Design review of an antibody Fv against Aliivibrio fischeri holo-[acyl-carrier-protein] synthase

The surface this Fv covers on holo-[acyl-carrier-protein] synthase from Aliivibrio fischeri has two parts: a glycine-rich loop carrying a histidine, and neighbouring helices that present aromatic and charged side chains. Every structure and binding outcome here comes from computed models of the complex, not from measurement.

Target sequence: MAIVGLGTDIAEIERVEKALSRSGDAFAERILSQSEFEIYQELKQKGRFLAKRFAAKEAASKALGTGIAHGVTFHDFTISNDENGKPMLTLSGKALELSQKSHIANIHLTISDERHYAVATVIFES

Starting Fv: VH: EVQLVESGGGLVQPGGSLRLSCAASGFTFSDYAMNWVRQAPGKGLEWVSWINPNLSIIYYADSVKGRFTISRDNAKNSLSLQMNSLRDEDTAVYYCARTSKFPFADGMDVWGQGTTVTVSS VL: DIQMTQSPSSVSASVGDRVTITCRASQGISYKLAWYQQKPGKAPKFLIYAVDILQSGVPSRFSGSGSGTDFTLTISSLQPEDFATYYCLQTYGVSWTFGGGTKVEIK

This is the structural model for those sequences.
């Protein structure tokens, strides 16, 4: 088994909150898959949730090597939690296609946040 | 201060070959995906090719696939385009362009001045 | 490949006029639409990304709108320095595609 991709990203929560106040839920819909958007709609701390998902998806796209570009979209990545609350990353669309070409078998995701920042790291392992 | 400078353009006969180079300065070249974009005389812009920072992923426009090869040397801050089997329709100004890293900013934020390739008998 | 149909191909307008340029994609491209400005003899300038976000340093008289397949660039009050050719770019696909361009001429 080998690491075939590594990505990290830091998102400033205030910047995400400003974008959300300007564009409303349309901004969130650009980042969130349908299942994630349904969760988002019920939250009080929408900006923090969105910043964490943004950082996670940016990190994942960097680990793939494309960024959010060339057919890889934010909606290709869906973050959920397992029964213990551990964040899990599921790929679809172009991101899934690229992961199969790279023989990615395991996806590791961690997300941390502080008062001002969210950070995420993704490792793809064959 | 951020600069891209193309070179290697010239006159070449159909079927010939030419290698374009692009020298990057003023930024960390190895952090950015890079593009070639061309513009035929009096015509619009055509995206030609893209390469990611670590060279693991490369894309070409269908019009050049199999004839052109994009490459980069991160140690020398240089991007290259090897053009083989050149055709009259490859006549254009060729631009080197940097893909933006700004969030949501898909597109090319820094461009060179261009180098002219003329394919003529 | 995703085709981008840009219209009109040219427009003549006076300083102060509102100018509207449209771009239509052959399929949905989400928010993956950018606009470029190009002056004669110069490289293109990145103007707008993600449909409606102005690149740093772009005057507020420029705005973008649209969704799905139909997109618009608007110059609310045309200035002499806005004489240029404008291109849309879709960045949704593996291959990126420019529109055919719209030449804006100042009367």
């Amino acid at each position: 088994m080998a690491i075939v991709g590594l990505g990290t990203d830091i998102a400033e929560i205030e910047r995400v909150e400003k974008a959300l106040s300007r564009s409303g839920d349309a901004f969130a819909e650009r980042i969130l898959s349908q299942s994630e958007f349904e969760i988002y709609q019920e939250l009080k701390q929408k900006g923090r949730f969105l910043a964490k998902r943004f950082a996670a998806k940016e990190a994942a796209s960097k680990a793939l090597g494309t960024g959010i570009a060339h057919g890889v979209t934010f909606h290709d990545f869906t973050i959920s939690n397992d029964e213990n609350g551990k964040p899990m990353l599921t790929l679809s669309g172009k991101a899934l296609e690229l992961s199969q070409k790279s023989h990615i078998a395991n996806i590791h995701l961690t997300i941390s946040d502080e008062r001002h920042y969210a950070v995420a790291t993704v490792i793809f392992e064959s | 201060e951020v600069q891209l400078v193309e070179s290697g353009g010239g006159l070449v006969q159909p079927g010939g070959s030419l290698r374009l180079s692009c020298a990057a300065s003023g930024f960390t070249f190895s952090d950015y995906a890079m593009n070639w974009v061309r513009q035929a005389p009096g015509k619009g812009l055509e995206w030609v090719s893209w390469i990611n920072p670590n060279l693991s992923i490369i894309y070409y426009a269908d019009s050049v696939k199999g004839r052109f090869t994009i490459s980069r040397d991160n140690a020398k801050n240089s991007l290259s385009l090897q053009m083989n089997s050149l055709r009259d329709e490859d006549t254009a100004v060729y631009y080197c362009a940097r893909t933006s890293k700004f969030p949501f900013a898909d597109g090319m934020d820094v461009w060179g001045q261009g180098t002219t390739v003329t394919v003529s008998s | 490949d995703i085709q981008m149909t840009q219209s009109p191909s040219s427009v003549s307008a006076s300083v102060g006029d509102r100018v509207t340029i449209t771009c239509r994609a052959s399929q949905g491209i989400s928010y993956k639409l950018a606009w470029y400005q190009q002056k004669p003899g110069k490289a293109p300038k990145f103007l707008i990304y993600a449909v409606d976000i102005l690149q740093s340093g772009v005057p507020s008289r420029f705005s973008g709108s649209g969704s799905g397949t139909d997109f618009t660039l608007t110059i609310s009050s045309l200035q002499p320095e806005d004489f240029a050719t404008y291109y849309c770019l879709q960045t949704y696909g593996v291959s990126w595609t420019f529109g055919g361009g719209t030449k804006v001429e100042i009367k």

Binder residues carry H: for the heavy chain or L: for the light chain, while target residues have no prefix. Numbering is sequential along each chain. Each design is built on, and compared with, the best one so far, called the template.

In the starting model, H:W50, H:Y59 and L:W96 gather around the target's H70, and H:N52 and H:I57 meet the same loop at G65. On the helices, H:F104 of CDR-H3 lies among F27, R30, I31, F54 and F74, while L:Y31 and L:D52 engage R30.

Design 1. If L:K32W/L:D52Y/L:V94S is built into the Fv, the target is predicted to find it a far looser partner. In the template, L:K32 hydrogen-bonds to the I68 backbone, L:D52 forms a salt bridge with R30, and the L:V94 backbone bonds to H70. The variant cannot be placed reliably, so its contacts are unknown. Losing the charge opposite R30 and adding bulk beside the loop are both plausible causes, but neither is isolated.

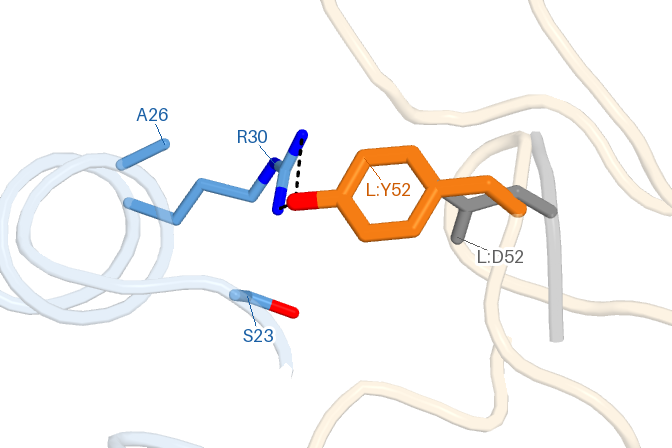
L:D52Y is shown with the old side chain in gray, the new one in orange, and target residues S23, A26 and R30 in blue. Each close-up shows one of several predicted models, with close polar atoms joined by dashes; some don't hold up in repeat predictions, and the text doesn't count them.

Design 2. In silico, H:D106N/L:K32N/L:V94D should raise affinity. L:D94, in CDR-L3, keeps the backbone bond to H70 and adds a salt bridge to K94 that valine cannot make. L:N32 preserves the bond to I68, and H:N106, like the aspartate before it, only grazes the loop. New backbone bonds run from L:T91 and L:Y92 to H70 and from L:A50 to R30, although H:W50 loses its hydrogen bond to H70. The charge pair is a likely contributor, but the gain belongs to the set, which becomes the template.

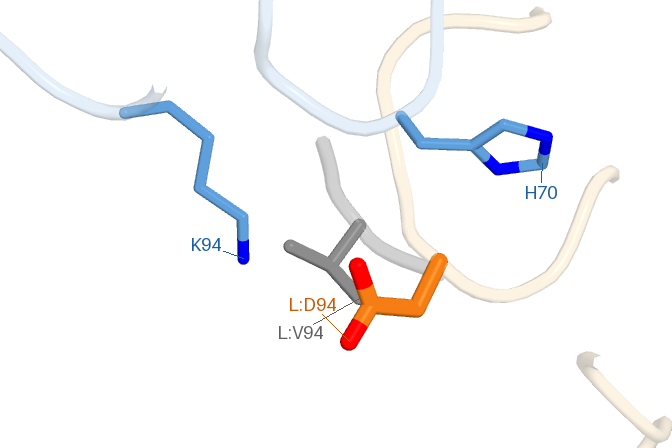
L:V94D is shown beside target residues H70 and K94.

Design 3. Under H:L55S/L:I53F, predicted affinity moves upward. Neither leucine nor serine at H:55 in CDR-H2 makes a lasting contact. In CDR-L2, L:I53 only brushes R22 and R30, whereas L:F53 rests against A19 and F27. The ring probably reaches a nonpolar patch that isoleucine misses, though an indirect effect of the serine cannot be excluded. H:F104 loses contact with I31. Both edits pass into the template.

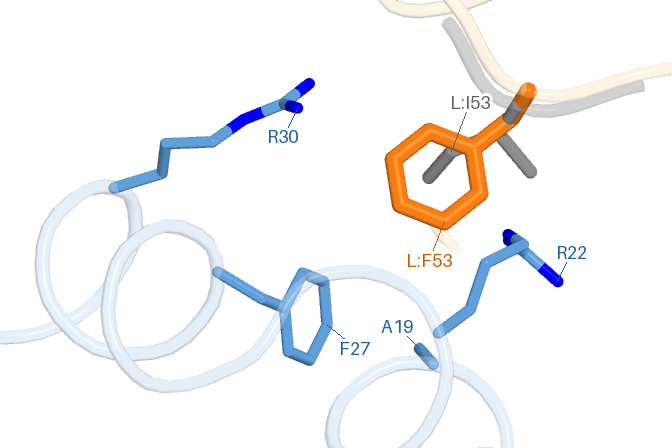
L:I53F is shown with target residues A19, R22, F27 and R30.

Design 4. H:Y59L/H:N106M/L:F53Q is worth a look, because it greatly impairs modelled binding. H:L59 still touches H70. In the current template H:N106 bonds to the I68 backbone and contacts A69, and methionine trades this for packing against I68 and F74. L:Q53 keeps F27 and bonds to S23, but leaves A19. Elsewhere, H:F102 gains K62 and G67, while L:Y92 stops packing against G71. The new contacts may be poor compensation for the aromatic rings removed, and the template stays.

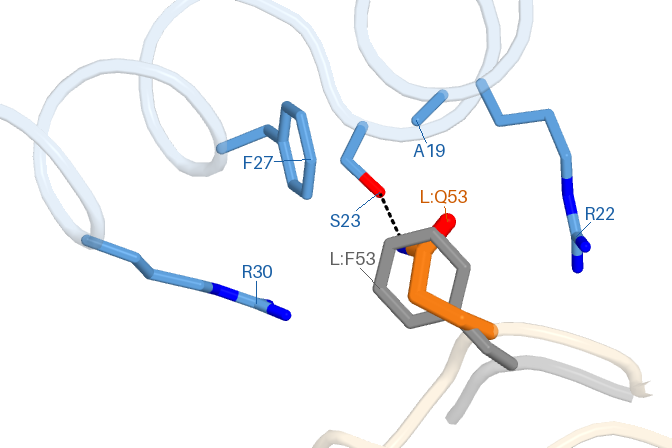
L:F53Q is shown among target residues A19, R22, S23, F27 and R30.

Design 5. With L:Y92T/L:D94H engineered in, the Fv is expected to be a much looser partner. In the template, L:Y92 pairs its backbone with those of H70 and G71 and lies against G71 and T73, while L:D94 pairs with K94. No dependable pose emerges for the variant. Removing a ring and a negative charge together may undermine the fit of CDR-L3, though their shares cannot be separated.

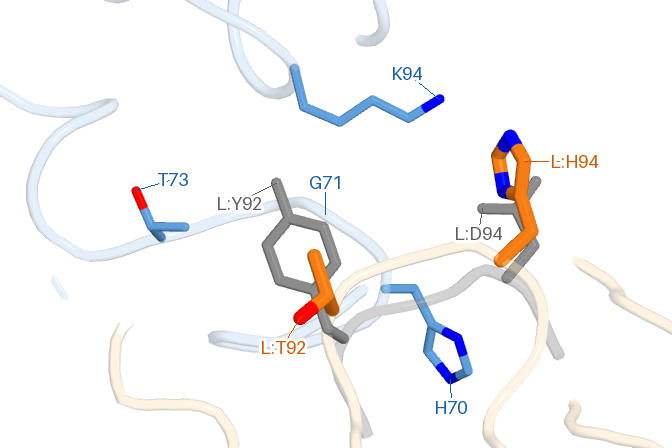
L:Y92T/L:D94H is shown with target residues H70, G71, T73 and K94.

Design 6. By computation, H:N106F/L:D94E should leave affinity about where it is. L:E94 retains the backbone bond to H70 and the salt bridge to K94, suggesting that either acid can serve. H:F106 exchanges the hydrogen bond to I68 for nonpolar contact with I68 and F74. New bonds from L:Y49 to R15 and from the L:D52 backbone to R22 bring no net benefit, and neither edit is kept.

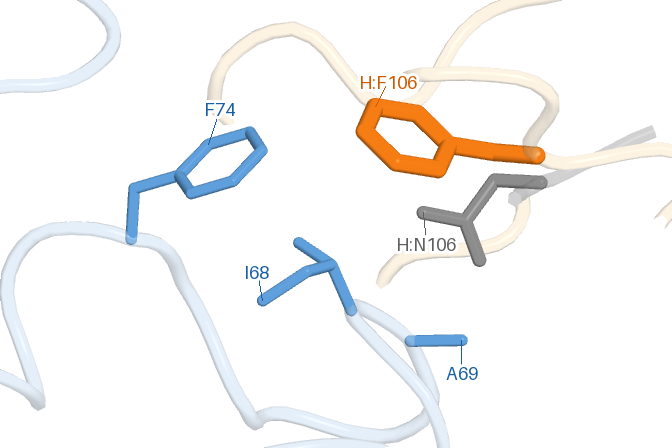
H:N106F is shown beside target residues I68, A69 and F74.

Design 7. Under H:Y59L alone, computed affinity falls steeply. The CDR-H2 tyrosine lies against H70 in the template, and with leucine the complex has no trustworthy pose. A flat ring probably suits the histidine better than a branched aliphatic group does. This edit could be enough to explain design 4, even though leucine still reaches H70 in that model.

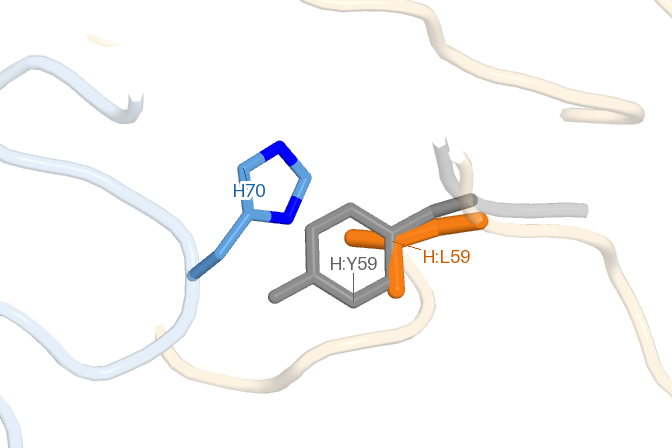
H:Y59L is shown next to target residue H70.

Design 8. L:Y92L merits attention because it weakens predicted binding. Leucine maintains the backbone bonds to H70 and G71 and still lies against G71, but it no longer reaches T73. L:N32 also loses its bond to I68, and added CDR-H3 contacts with R15, R30 and I31 do not make up the difference. The tyrosine side chain appears to matter beyond the backbone pairing.

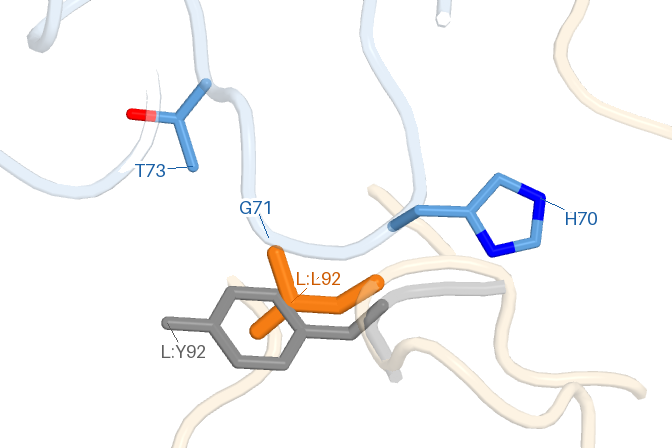
L:Y92L is shown with target residues H70, G71 and T73.

Design 9. If H:A105H/L:F53D/L:G93W is introduced, the target is predicted to hold the Fv far more loosely. Where H:A105 hardly meets E58, histidine bonds to it and contacts K62 and G67. L:D53 gives up A19 and F27 for a salt bridge with R22, and L:W93 loses the backbone bond that glycine makes to H70. H:F104 also leaves F27, and the bonds from H:N106 and L:N32 to I68 disappear. The new polar contacts seem to come at the expense of the existing fit, with no single edit identifiable as the cause.

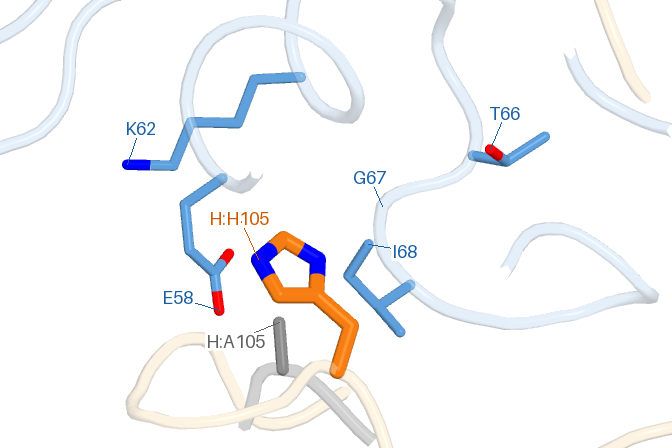
H:A105H is shown among target residues E58, K62, T66, G67 and I68.

Design 10. In silico, H:Y59S/L:Y92S should lower affinity sharply. The template's tyrosines cover H70, G71 and T73, and the serine variant yields no pose firm enough to read. Serine is presumably too small to replace either ring, which agrees with the losses seen for leucine at each position.

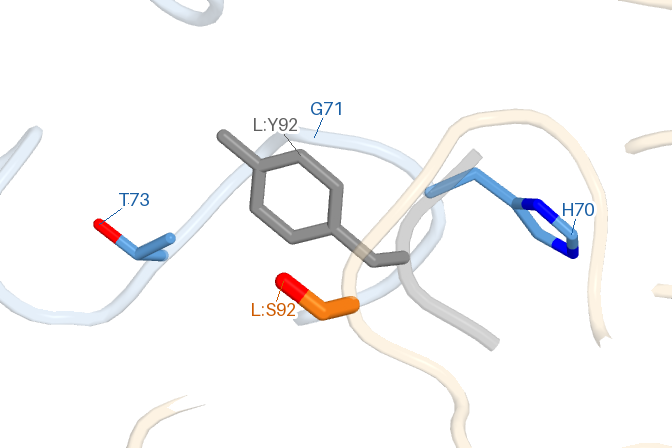
L:Y92S is shown with target residues H70, G71 and T73.

Design 11. Under L:Y92N, modelled affinity moves downward. Asparagine keeps the backbone bond to G71 but loses the one to H70, along with the packing against G71 and T73. Bonds from L:T91 to H70, and from H:N106 and L:N32 to I68, also go. Since both leucine and asparagine fall short, the broad tyrosine ring may help seat the surrounding residues on the target loop.

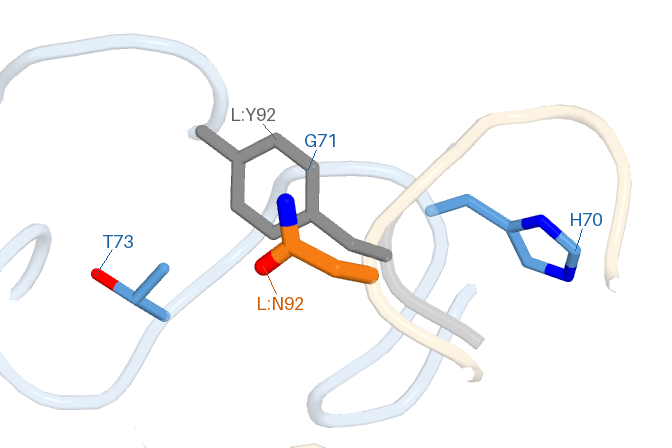
L:Y92N is shown beside target residues H70, G71 and T73.

Design 12. H:F104I is of interest because it impairs computed binding. Isoleucine touches F27, F54 and F74 just as phenylalanine does, so its partners alone do not explain the loss. Nearby, H:N106 shifts its hydrogen bond from the I68 backbone to that of T66, and H:K101 comes against K62. A side chain that branches close to the backbone may alter how CDR-H3 sits.

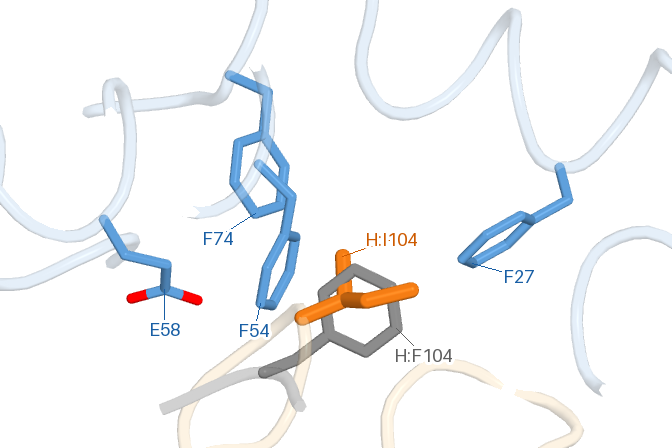
H:F104I is shown among target residues F27, F54, E58 and F74.

Design 13. With L:Y31F/L:D94E/L:W96Y built in, the Fv is expected to be a looser partner. Each replacement keeps its predecessor's contacts: L:F31 with R30, L:E94 with H70 and K94, and L:Y96 with H70. The differences lie elsewhere, as H:F104 loses F54, L:F53 loses A19 and L:N32 loses I68, while H:F102 and H:P103 gain helix contacts. Conservative edits may thus shift the wider interface. Glutamate is tolerated in design 6, which casts tentative suspicion on the aromatic swaps.

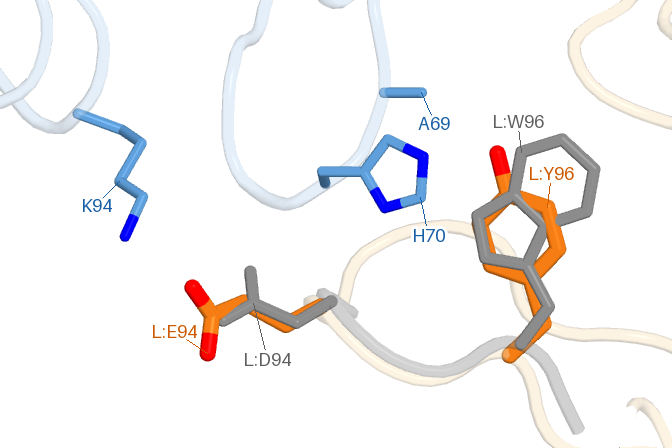
L:D94E/L:W96Y is shown with target residues A69, H70 and K94.

Design 14. In the models, H:F104L should not appreciably alter affinity. Leucine keeps F54 and F74, lets go of F27, and bonds through its backbone to E58. H:P103 also meets E58, while H:N52 loses its bond to G65. Set beside design 12, this suggests that hydrophobic shape matters more here than aromaticity. The template keeps phenylalanine.

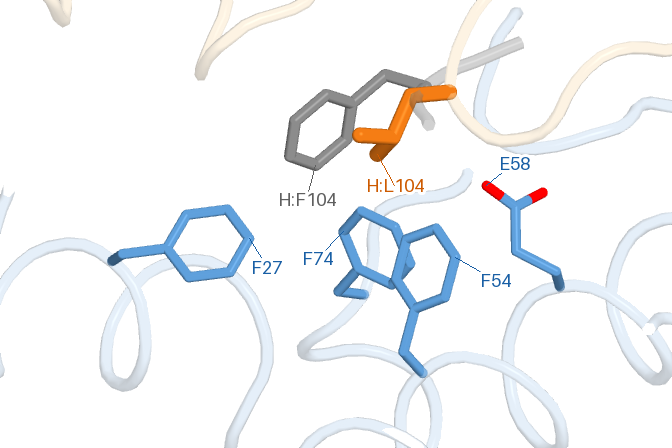
H:F104L is shown among target residues F27, F54, E58 and F74.

Design 15. Under H:N106D, predicted affinity hardly moves. The return to aspartate loses the hydrogen bond to I68 and leaves only glancing contact with I68 and A69, while H:P103 and L:Y49 pick up R15. The asparagine's bond therefore looks dispensable, and the gain in design 2 more likely comes from its light-chain edits. H:N106 stays in the template.

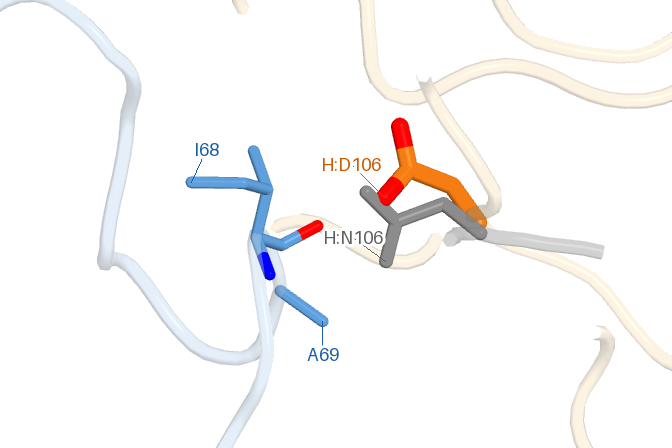
H:N106D is shown next to target residues I68 and A69.

Design 16. L:T91W is worth a look, because it leaves modelled binding about the same despite its bulk. Tryptophan keeps threonine's backbone pairing with H70, adds a bond to the I68 backbone and leans on A69. In exchange, L:N32 loses I68, and L:Y92 loses its bond to H70 and its packing against G71. Gains and losses appear to cancel, and the edit is not carried forward.

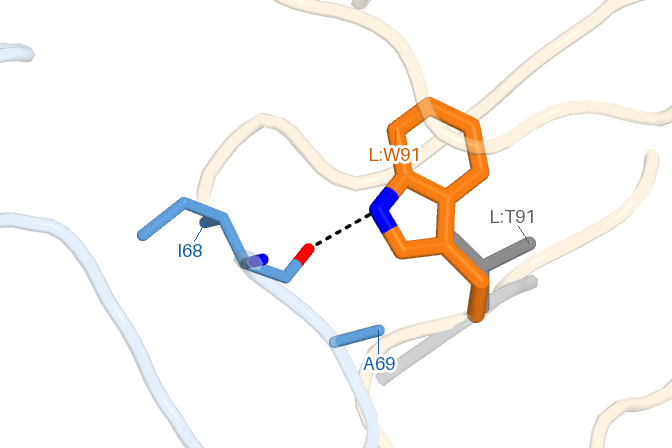
L:T91W is shown beside target residues I68 and A69.

Design 17. If H:A105G is introduced, the target is predicted to find the Fv a slightly tighter partner. Alanine only skims E58, and glycine has no stable contact of its own, but H:P103 now reaches R15. Extra backbone freedom may let CDR-H3 settle a little better. That reading is uncertain, since the same R15 contact appears in designs 11 and 15 without a gain. The edit joins the template.

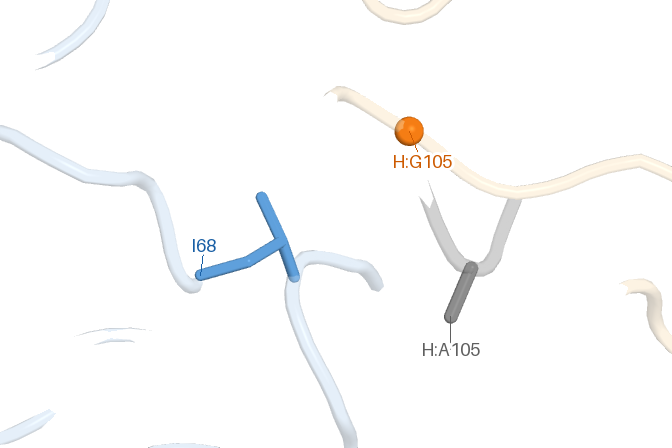
H:A105G is shown near target residue I68, with the old binder laid onto the new pose.

Design 18. In silico, H:W50L should lower affinity greatly. The CDR-H2 tryptophan spans T66 and H70 in the template, and the leucine variant cannot be positioned with confidence. As at H:59, a smaller aliphatic group probably fails to supply the flat surface that suits the histidine.

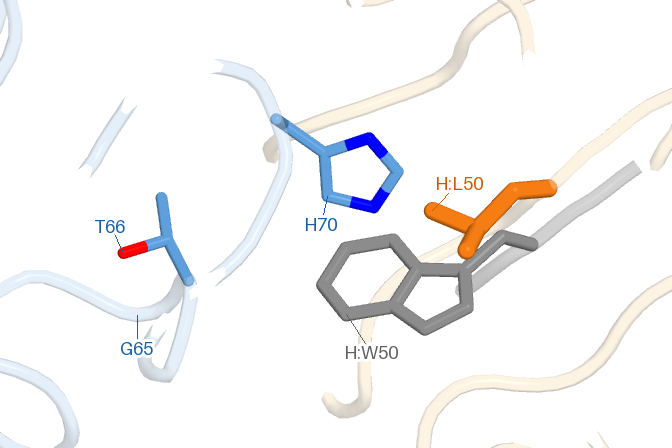
H:W50L is shown with target residues G65, T66 and H70.

Design 19. Under L:Y31Q, computed affinity drops. The CDR-L1 tyrosine simply lies against R30, whereas glutamine also hydrogen-bonds to its side chain and backbone and touches F74. L:D52 gains a salt bridge to R22, but L:D94 loses its own to K94, and H:P103 leaves R15. The local contacts do not explain the result, which may reflect those distant losses or the value of a ring against arginine. The tyrosine is retained.

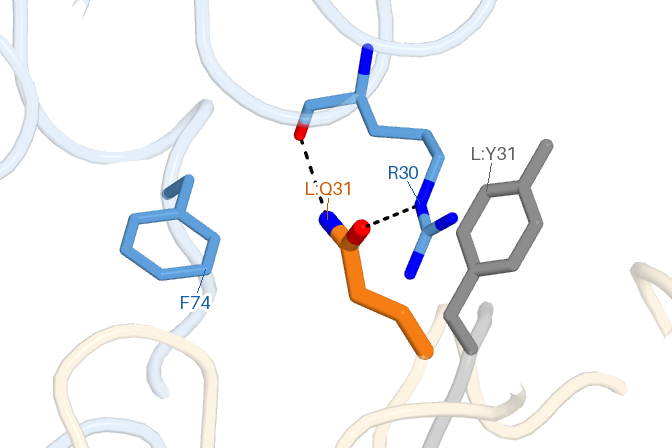
L:Y31Q is shown beside target residues R30 and F74.

The best of the series is design 17, which differs from the start by H:L55S/H:A105G/H:D106N/L:K32N/L:I53F/L:V94D. Its predicted binding ranks far above that of the starting Fv, and its interface is modelled with moderate confidence.

Final Fv: VH: EVQLVESGGGLVQPGGSLRLSCAASGFTFSDYAMNWVRQAPGKGLEWVSWINPNSSIIYYADSVKGRFTISRDNAKNSLSLQMNSLRDEDTAVYYCARTSKFPFGNGMDVWGQGTTVTVSS VL: DIQMTQSPSSVSASVGDRVTITCRASQGISYNLAWYQQKPGKAPKFLIYAVDFLQSGVPSRFSGSGSGTDFTLTISSLQPEDFATYYCLQTYGDSWTFGGGTKVEIK

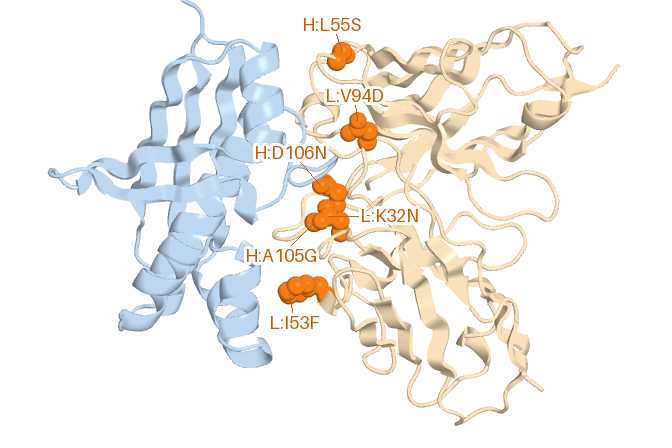
The whole final complex is shown with the target in pale blue, the binder in pale orange, and side chains that differ from the start as orange spheres.

The predictions favor, above all, aromatic side chains around the target loop at H70. H:W50 and H:Y59 are the most sensitive positions tested singly, and L:Y92 outranks every replacement tried. L:W96 also meets H70, and the backbone from L:91 to L:94 bonds to the loop, so L:W96 and L:G93 are sensible to keep, although neither is tested alone.

On the helices, the models favor phenylalanine or leucine at H:104, phenylalanine at L:53 against A19 and F27, and tyrosine at L:31 against R30. They also favor aspartate at L:52 opposite R30 and either acid at L:94 opposite K94. The evidence for L:52, L:53 and L:94 comes only from combined edits. Glycine has a slight edge at H:105, while H:106 and L:91 tolerate the single changes tried.

The predictions argue against shrinking the rings around H70, placing isoleucine at H:104, or trading aromatic packing for polar contacts. An added hydrogen bond or salt bridge is a poor guide on this surface unless the rest of the modelled interface stays in place.